# Antibody mutations against an archaeal YhbY family RNA-binding protein

The target is a YhbY family RNA-binding protein from Archaea: MDRNFQPSVRIGKTGITENIVEEVRGQLAKRKLVKIKINKGIYDREDRAQVWEYLAQETSSMIVHTRGNVGVLWYKS

The starting antibody Fv, numbered sequentially along each chain (H: heavy, L: light; target residues have no prefix): VH: EVQLVESGGGLVQPGGSLRLSCAASGFTSSNFVIHWVRQSPGKGLEWVARIISSRGETRYADSVKGRFTISADTSKNTAYLQMNSLRAEDTAIYYCSRYDASSKTIRYYWGQGTLVTVSS VL: DIQMTQSPILLSASVGDRVTITCRASQDINIQLAWYQQRTNGSPRLLIYSASYRASGVPSRFSGSRSGTDFTLTISSLQPEDIADYYCQQSFSLPWTFGAGTKVEIK

Predicted starting complex, target first:
Amino acid sequence: MDRNFQPSVRIGKTGITENIVEEVRGQLAKRKLVKIKINKGIYDREDRAQVWEYLAQETSSMIVHTRGNVGVLWYKS
Amino acid sequence: EVQLVESGGGLVQPGGSLRLSCAASGFTSSNFVIHWVRQSPGKGLEWVARIISSRGETRYADSVKGRFTISADTSKNTAYLQMNSLRAEDTAIYYCSRYDASSKTIRYYWGQGTLVTVSS
Amino acid sequence: DIQMTQSPILLSASVGDRVTITCRASQDINIQLAWYQQRTNGSPRLLIYSASYRASGVPSRFSGSRSGTDFTLTISSLQPEDIADYYCQQSFSLPWTFGAGTKVEIK
């Protein structure tokens, strides 16, 4: 089912960008579920939570799961 | 300074039209997702419409479908709400809202609002 | 559409009081609940996002919590500048829907 569900988007040292938002939006259109990983040391816990909310809202998706530097979004529209 | 400013409100008769603007200045991104939300004493806060500027994708509240059209001009950092066939129940303060995001900060902004009054 | 039921409608309290505002969603919205403050003649200001995280610049006396579909905004020690209307909003799906609001005033 989801056994091989691996991150398909990574947020690296430059942090969140318009290109990352567009990539996530494109993958959600194809896959419905997208796992995103933020590289270590980029954001603290509060900033990561804001990144997840920002991505969900900007891609019109819902937050399914977040844990540490990993978040999963689902396309709901 | 980051600012989001609505304009175009005013007094209009039922059946009339108005075009609202949502102009952004000081924002770091050129593409945007803008929501229009309105506020009235009778209905409180009510979501109206959204556009994803990079794709031209729109969504509308059922109460405004077919009458309102949201659009964007990314070169002017501005979104618009064309309101046709206005009704008394459309009377409200209209706000636009959007994120500004950089690698360091993510903030959600609302404009000051523009008043639309639909009355004979 | 997801209905947001907010209470109380009016909350009168003294400076220094702990005040609590609640919101119930008509269905599961996970954590995608925001709280807004709106002062007289002002626009909505985001206080809390994702149920429990303070937005940038929001004083630590504001906190949010979730139990299932019940959400709570708490002001631990009410200050005069906290006189405002407060709204919850689900951001889980479009259309966004808002609570009817809570007016907070000083006795």

All structures and binding effects here are computed estimates, and none has been tested experimentally.

## The heavy-chain loops and their neighbors

What does H:S54G/H:A101P/H:T105R do to the starting design?

This mutant is expected to be a much weaker binder. In the start, H:Ser54 in CDR-H2 hydrogen-bonds to the target's Glu22 and Arg25. In CDR-H3, H:Ala101 rests against Tyr54, while H:Thr105 has no steady partner. Glycine cannot make serine's side-chain bonds, and proline restricts the backbone, but the mutant has no reliable docked structure to show which change matters.

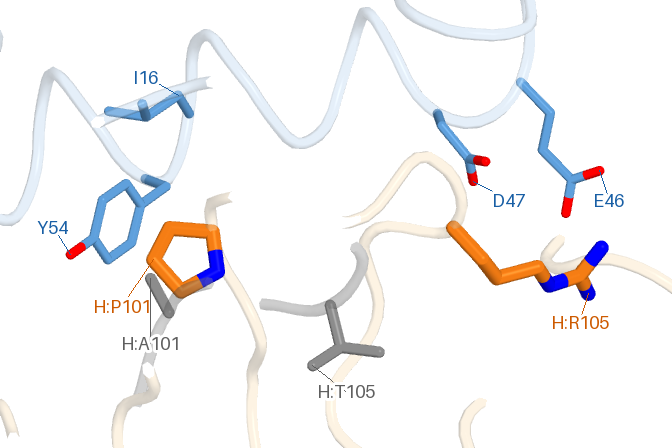
H:A101P and H:T105R near Ile16, Glu46, Asp47 and Tyr54, with old side chains gray, new ones orange and target residues blue. Each close-up shows one of several predicted models, with close polar atoms joined by dashes; only those that persist from model to model count as bonds in the text.

How does H:N31Y/H:R50N/L:Q32M fare?

A much weaker binder is expected, with no dependable binding mode. H:Asn31 only grazes Glu18, but H:Arg50 hydrogen-bonds to Ser60, and L:Gln32 lies against Met62 and Ile63 while bonding to the Ile63 backbone. The shorter asparagine and nonpolar methionine may forfeit those bonds.

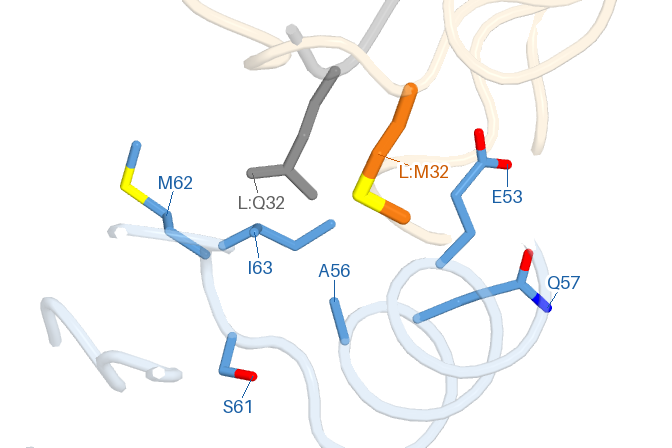
L:Q32M beside the target's Glu53, Gln57, Met62 and Ile63.

What happens with H:S54H/H:R55E/H:I106V?

It is expected to bind much more weakly, and its placement is uncertain. Histidine adds bulk where H:Ser54 bonds to Glu22 and Arg25. Glutamate reverses the charge of H:Arg55, which pairs with Glu22 but also sits near the like-charged Arg25. Valine shortens H:Ile106, which nestles among Ile16, Gln50, Val51 and Tyr54. Any of these could contribute.

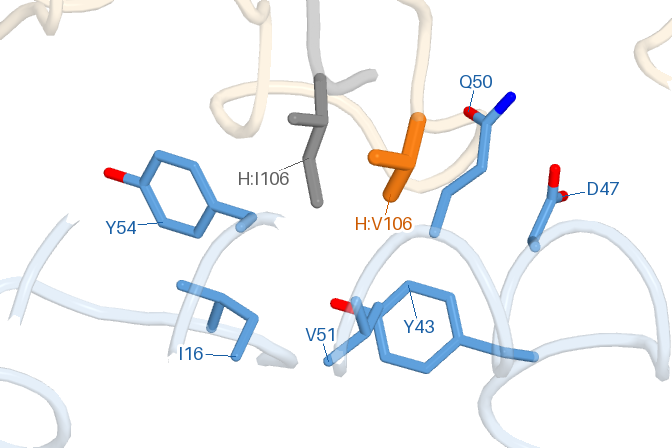
H:I106V among the target's Ile16, Gln50, Val51 and Tyr54.

What about H:R59H/H:Y99K/L:Y53F?

The mutant is expected to be a far weaker binder and cannot be docked with confidence. H:Arg59 has no lasting contact, and L:Tyr53 leans on Ala49, which phenylalanine could plausibly do too. The likelier cause is replacing H:Tyr99, whose ring lies against Tyr54, Gln57 and Glu58, with a flexible, charged lysine.

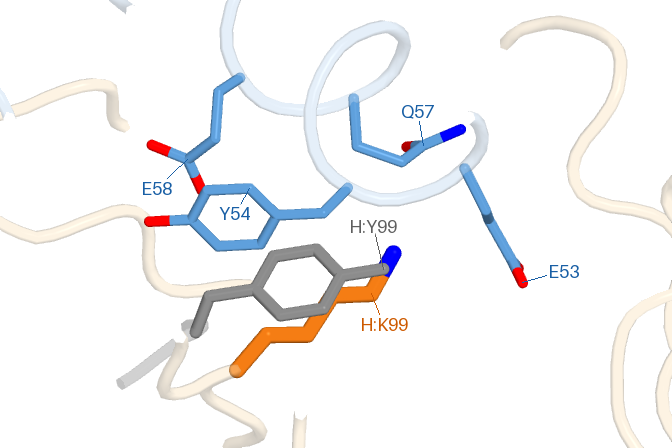
H:Y99K facing the target's Glu53, Tyr54, Gln57 and Glu58.

## Around the target's Gln57 and Glu58

What is the effect of L:S91V alone?

Weaker binding is expected. L:Ser91 in CDR-L3 hydrogen-bonds to Glu53 and Gln57. Valine keeps the backbone bond to Gln57 and packs against it, but has no hydroxyl for the side-chain bonds. L:Tyr49 also loses its bond to the Gln50 backbone. This polar patch appears to prefer a hydrogen-bond donor to extra nonpolar surface.

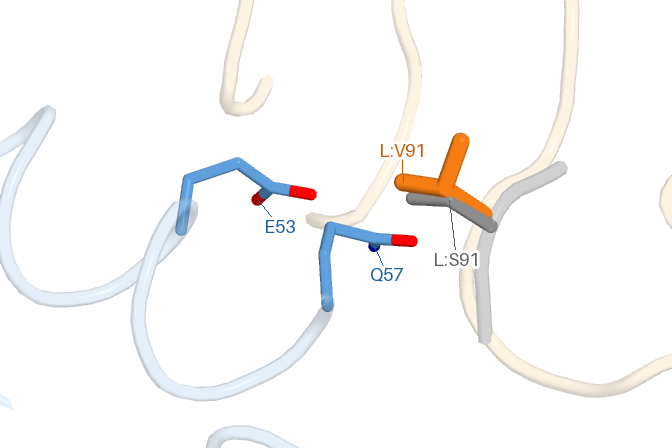
L:S91V next to the target's Glu53 and Gln57.

How does H:R59H/H:Y99R/L:F92Y compare with the start?

It is expected to be a much weaker binder, again without a trustworthy complex. H:Arg59 has no steady contact to lose, and tyrosine retains the ring with which L:Phe92 meets Met62. Suspicion falls on H:Tyr99, where a positive charge may be a poor substitute for ring packing despite the nearby glutamates.

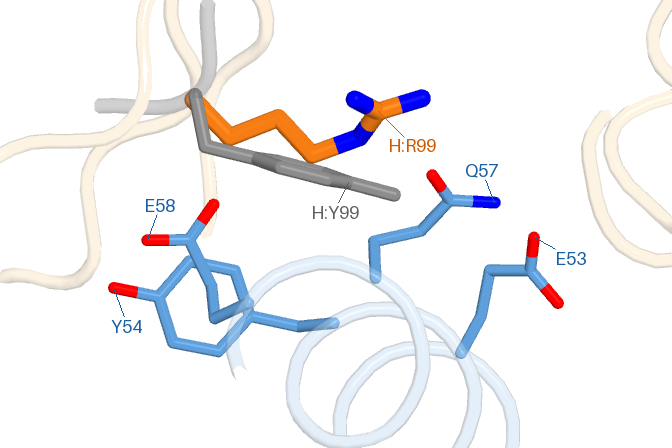
H:Y99R near the target's Glu53, Tyr54, Gln57 and Glu58.

What follows from H:I52A by itself?

The result is expected to be a much weaker binder. H:Ile52 in CDR-H2 packs against Arg25, whereas alanine only brushes Glu58, and the antibody shifts. H:Ile106 gains contact with Tyr43, and H:Arg50 and H:Tyr99 find new backbone partners. However, H:Tyr99 leaves Glu58, H:Ser103 leaves Tyr43 and L:Tyr49 leaves Glu53. In this setting the gains apparently fall short of the losses.

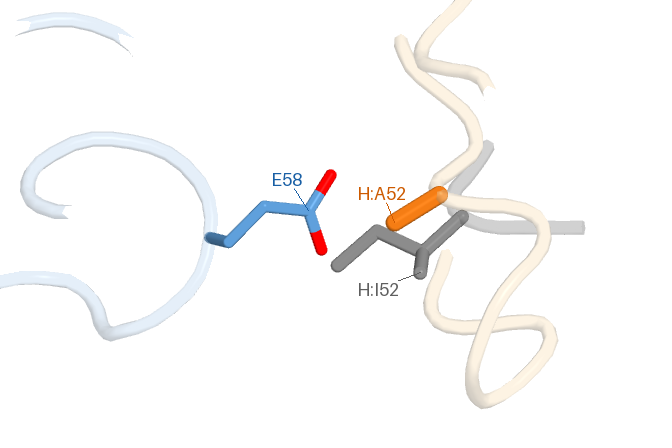
H:I52A near the target's Glu58, with the old binder laid onto the new pose.

What does H:Y99F change?

Although it removes only a hydroxyl, this mutant is expected to bind far more weakly, with no convincing orientation on the target. The original contacts with Tyr54, Gln57 and Glu58 involve packing, so they do not explain the drop. The hydroxyl may matter in these polar surroundings, since a ring alone seems insufficient.

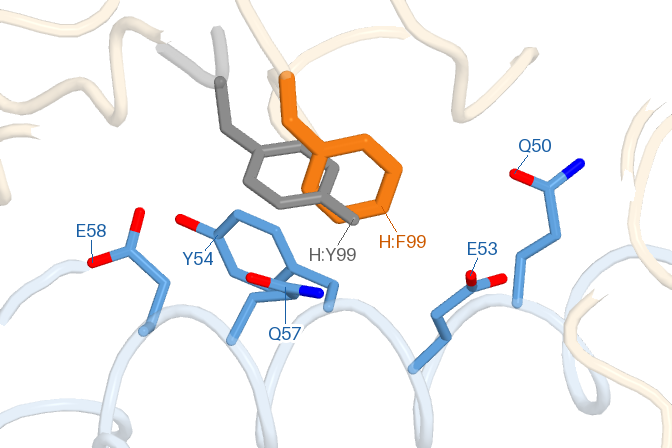
H:Y99F amid the target's Gln50, Glu53, Tyr54, Gln57 and Glu58.

## CDR-H2, CDR-H3 and CDR-L1

Where does H:R55Y/H:R59P/L:N30Y leave the design?

It is expected to be a weaker binder, so the start remains the current lead. H:Tyr55 still touches Arg25 but gives up arginine's salt bridge to Glu22, and H:Pro59 makes no steady contact. L:Tyr30 trades asparagine's bond to the Ile63 backbone for packing along Ile63, Val64 and His65 and a bond to the Thr66 backbone. Meanwhile, H:Tyr99 slips off Glu58 and L:Tyr49 off Glu53. Broader contact at the edge does not seem to repay the losses.

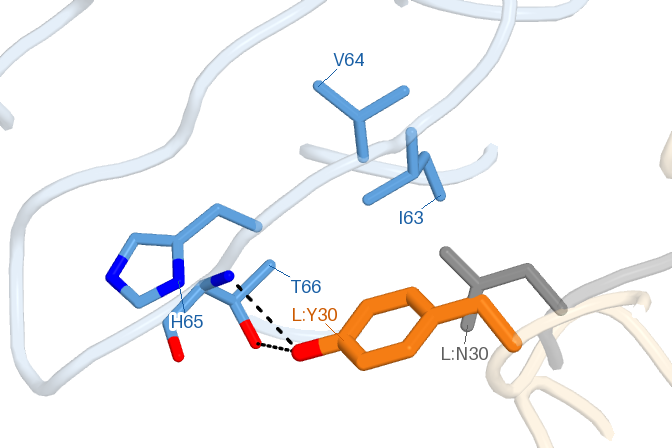
L:N30Y along the target's Ile63, Val64, His65 and Thr66.

What comes of H:I52A/H:T105R/H:Y108L?

This mutant is expected to be a stronger binder and becomes the current lead. H:Ala52 has no steady contact, while the previously unengaged positions only skim the target: H:Arg105 at Tyr43 and Asp47, H:Leu108 at Gln50. The antibody moves, releasing H:Ser54 from Glu22 and Arg25. H:Arg50 exchanges its Ser60 bond for a salt bridge to Glu58, H:Ser102 bonds through its backbone to Tyr43, and H:Ser103 meets Thr14.

The benefit seems to come from this repositioning. Since H:I52A alone is unfavorable, one or both CDR-H3 mutations must matter, but their shares are unknown.

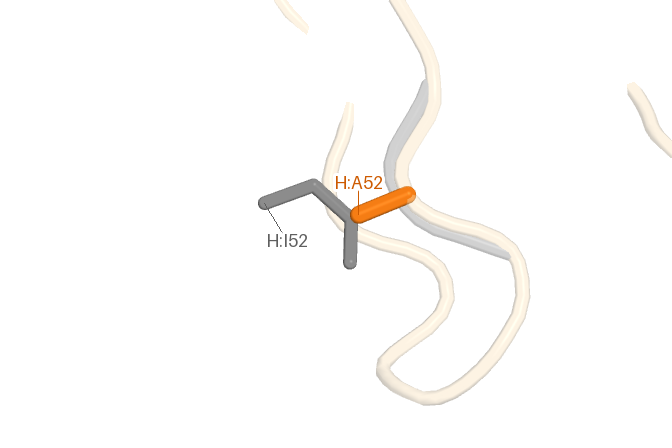
H:I52A with the old binder laid onto the new pose and no target residue close enough to draw.

How does the current lead respond to H:Y99H/H:I106N/L:I31T?

Much weaker binding is expected, and no reliable complex emerges. In the lead, H:Tyr99 packs against Tyr54, H:Ile106 sits among Tyr43, Asp47, Gln50, Val51 and Tyr54, and L:Ile31 touches Ile63. Each replacement is more polar, which probably undermines this hydrophobic packing.

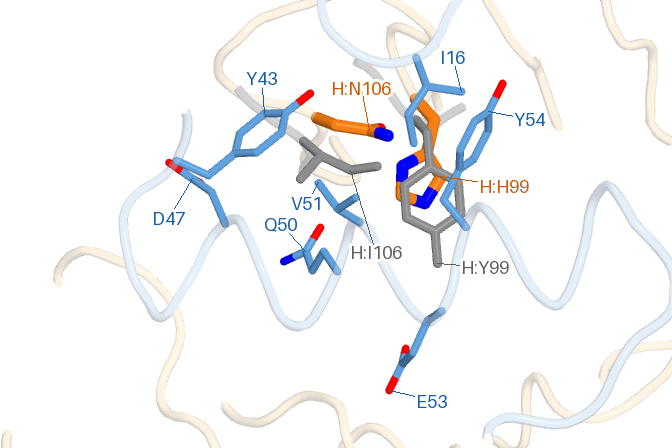
H:I106N and H:Y99H near the target's Tyr43, Asp47, Gln50, Val51 and Tyr54.

What does H:S54G do on its own in this background?

It gives what is expected to be a stronger binder, and is carried forward. H:Ser54 now hydrogen-bonds to Glu18, which glycine scarcely reaches. Its neighbor H:Arg55 takes over, moving its salt bridge from Glu22 to Glu18, and H:Val33 gains contact with Tyr54. Glycine's small size and flexibility may let CDR-H2 settle more favorably.

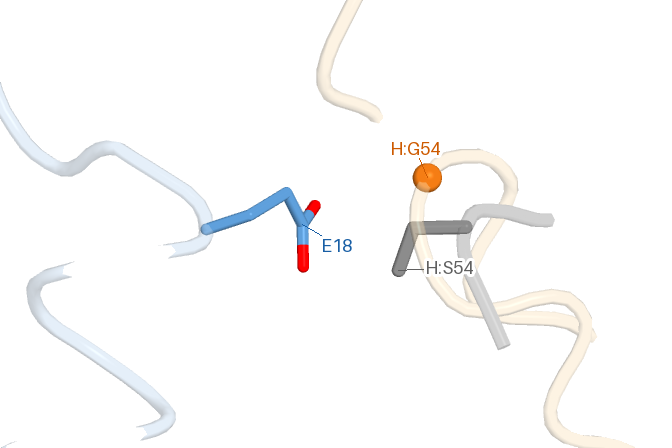
H:S54G beside the target's Glu18.

## The CDR-H3 tip and the light chain

What is the outcome of H:R105Y?

The mutant is expected to be a much weaker binder than the current lead. Both side chains make only glancing contact with Tyr43 and Asp47, so local packing explains little. Farther away, the H:Arg50 salt bridge to Glu58 and the H:Val33 contact with Tyr54 disappear. Arginine's charge may help orient the antibody against the acidic Asp44, Glu46 and Asp47.

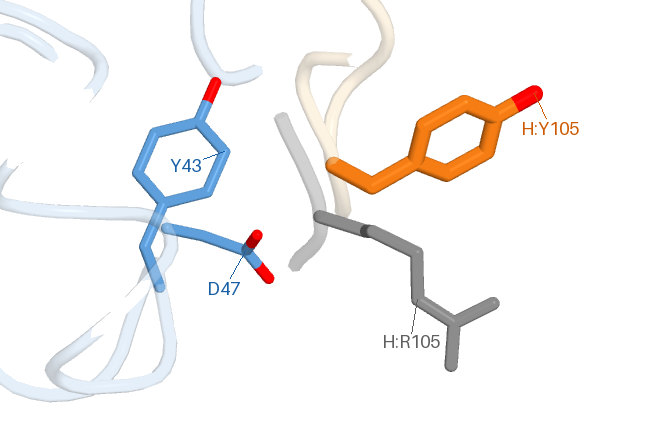
H:R105Y near the target's Tyr43 and Asp47.

And H:A101P as a single mutation?

A stronger binder is expected, making this the current lead. Alanine touches only Tyr54. Proline keeps that contact, adds packing on Ile16, and uses its backbone to hydrogen-bond with Ile16 and Tyr43. H:Ser102 now bonds to the Thr14 backbone and H:Lys104 to the Asp44 backbone, though H:Ile106 loses its packing on Gln50. Proline may hold CDR-H3 in a shape that matches these target loops.

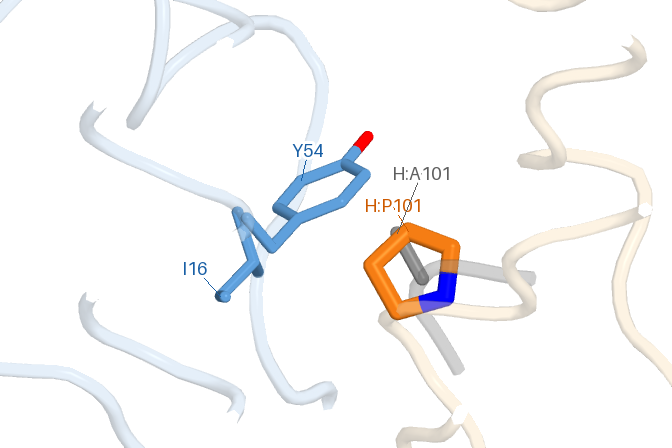
H:A101P against the target's Ile16 and Tyr54.

What happens with L:I31L/L:Y49Q/L:S91T?

This mutant is expected to be a far weaker binder and is set aside. L:Leu31 loses isoleucine's contact with Ile63. At framework position L:49, glutamine hydrogen-bonds to Gln50 but gives up tyrosine's packing on Ala49. L:Thr91 keeps the hydroxyl bond to Glu53. The disturbance reaches CDR-H3, where H:Pro101 leaves Ile16, H:Ser102 leaves Thr14 and H:Arg105 loses a salt bridge to Asp44. The light chain may help position that loop, though no single mutation can be blamed.

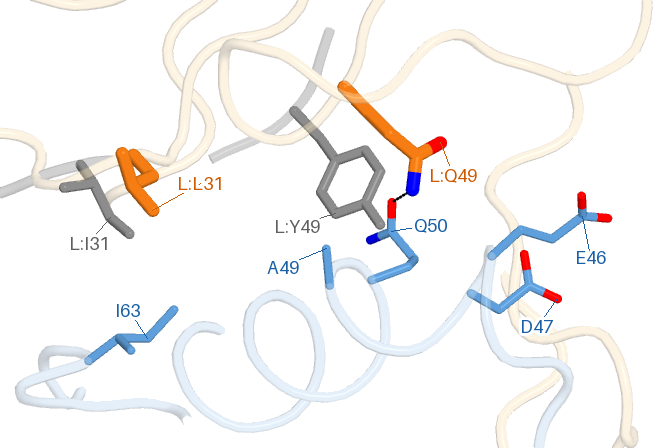
L:Y49Q and L:I31L near the target's Ala49, Gln50 and Ile63.

## The whole interface

The best design carries H:I52A/H:S54G/H:A101P/H:T105R/H:Y108L and is expected to be a much stronger binder than the start: VH: EVQLVESGGGLVQPGGSLRLSCAASGFTSSNFVIHWVRQSPGKGLEWVARIASGRGETRYADSVKGRFTISADTSKNTAYLQMNSLRAEDTAIYYCSRYDPSSKRIRLYWGQGTLVTVSS VL: DIQMTQSPILLSASVGDRVTITCRASQDINIQLAWYQQRTNGSPRLLIYSASYRASGVPSRFSGSRSGTDFTLTISSLQPEDIADYYCQQSFSLPWTFGAGTKVEIK

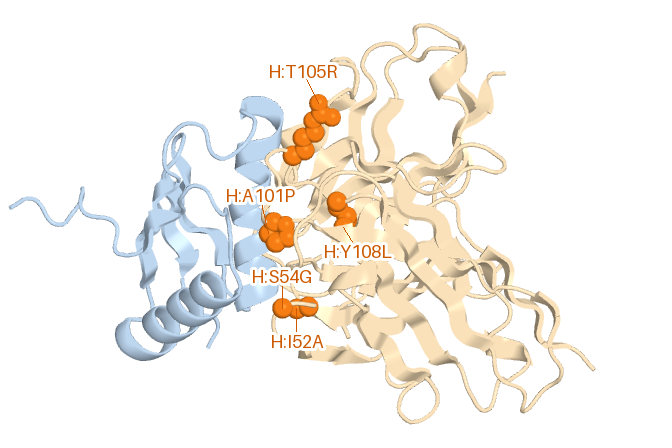
The final complex, with the target pale blue, the binder pale orange and side chains that differ from the start as orange spheres.

What does this target want from a binder?

The predictions favor close packing around Tyr54, supplied by H:Val33, H:Tyr99, H:Pro101 and H:Ile106, with CDR-H3 also hydrogen-bonding to the backbone at Thr14, Ile16 and Asp44. They favor positive charge toward the acidic patches: H:Arg105 and H:Arg107 at Asp44, Glu46 and Asp47, and H:Arg50 and H:Arg55 at Glu58. On the light chain, they support a small hydroxyl side chain at L:91 for Glu53 and, less directly, keeping L:Tyr49 on Ala49 and L:Ile31 on Ile63.

They argue against replacing H:Tyr99, even with phenylalanine, against tyrosine at H:105 and valine at L:91, and more tentatively against shrinking H:Ile106 or making it polar. Small residues at H:52 and H:54 are favored only in context. H:S54G, H:A101P and H:T105R together are predicted to weaken the starting design greatly, yet all belong to the best one, where H:I52A and H:Y108L accompany them.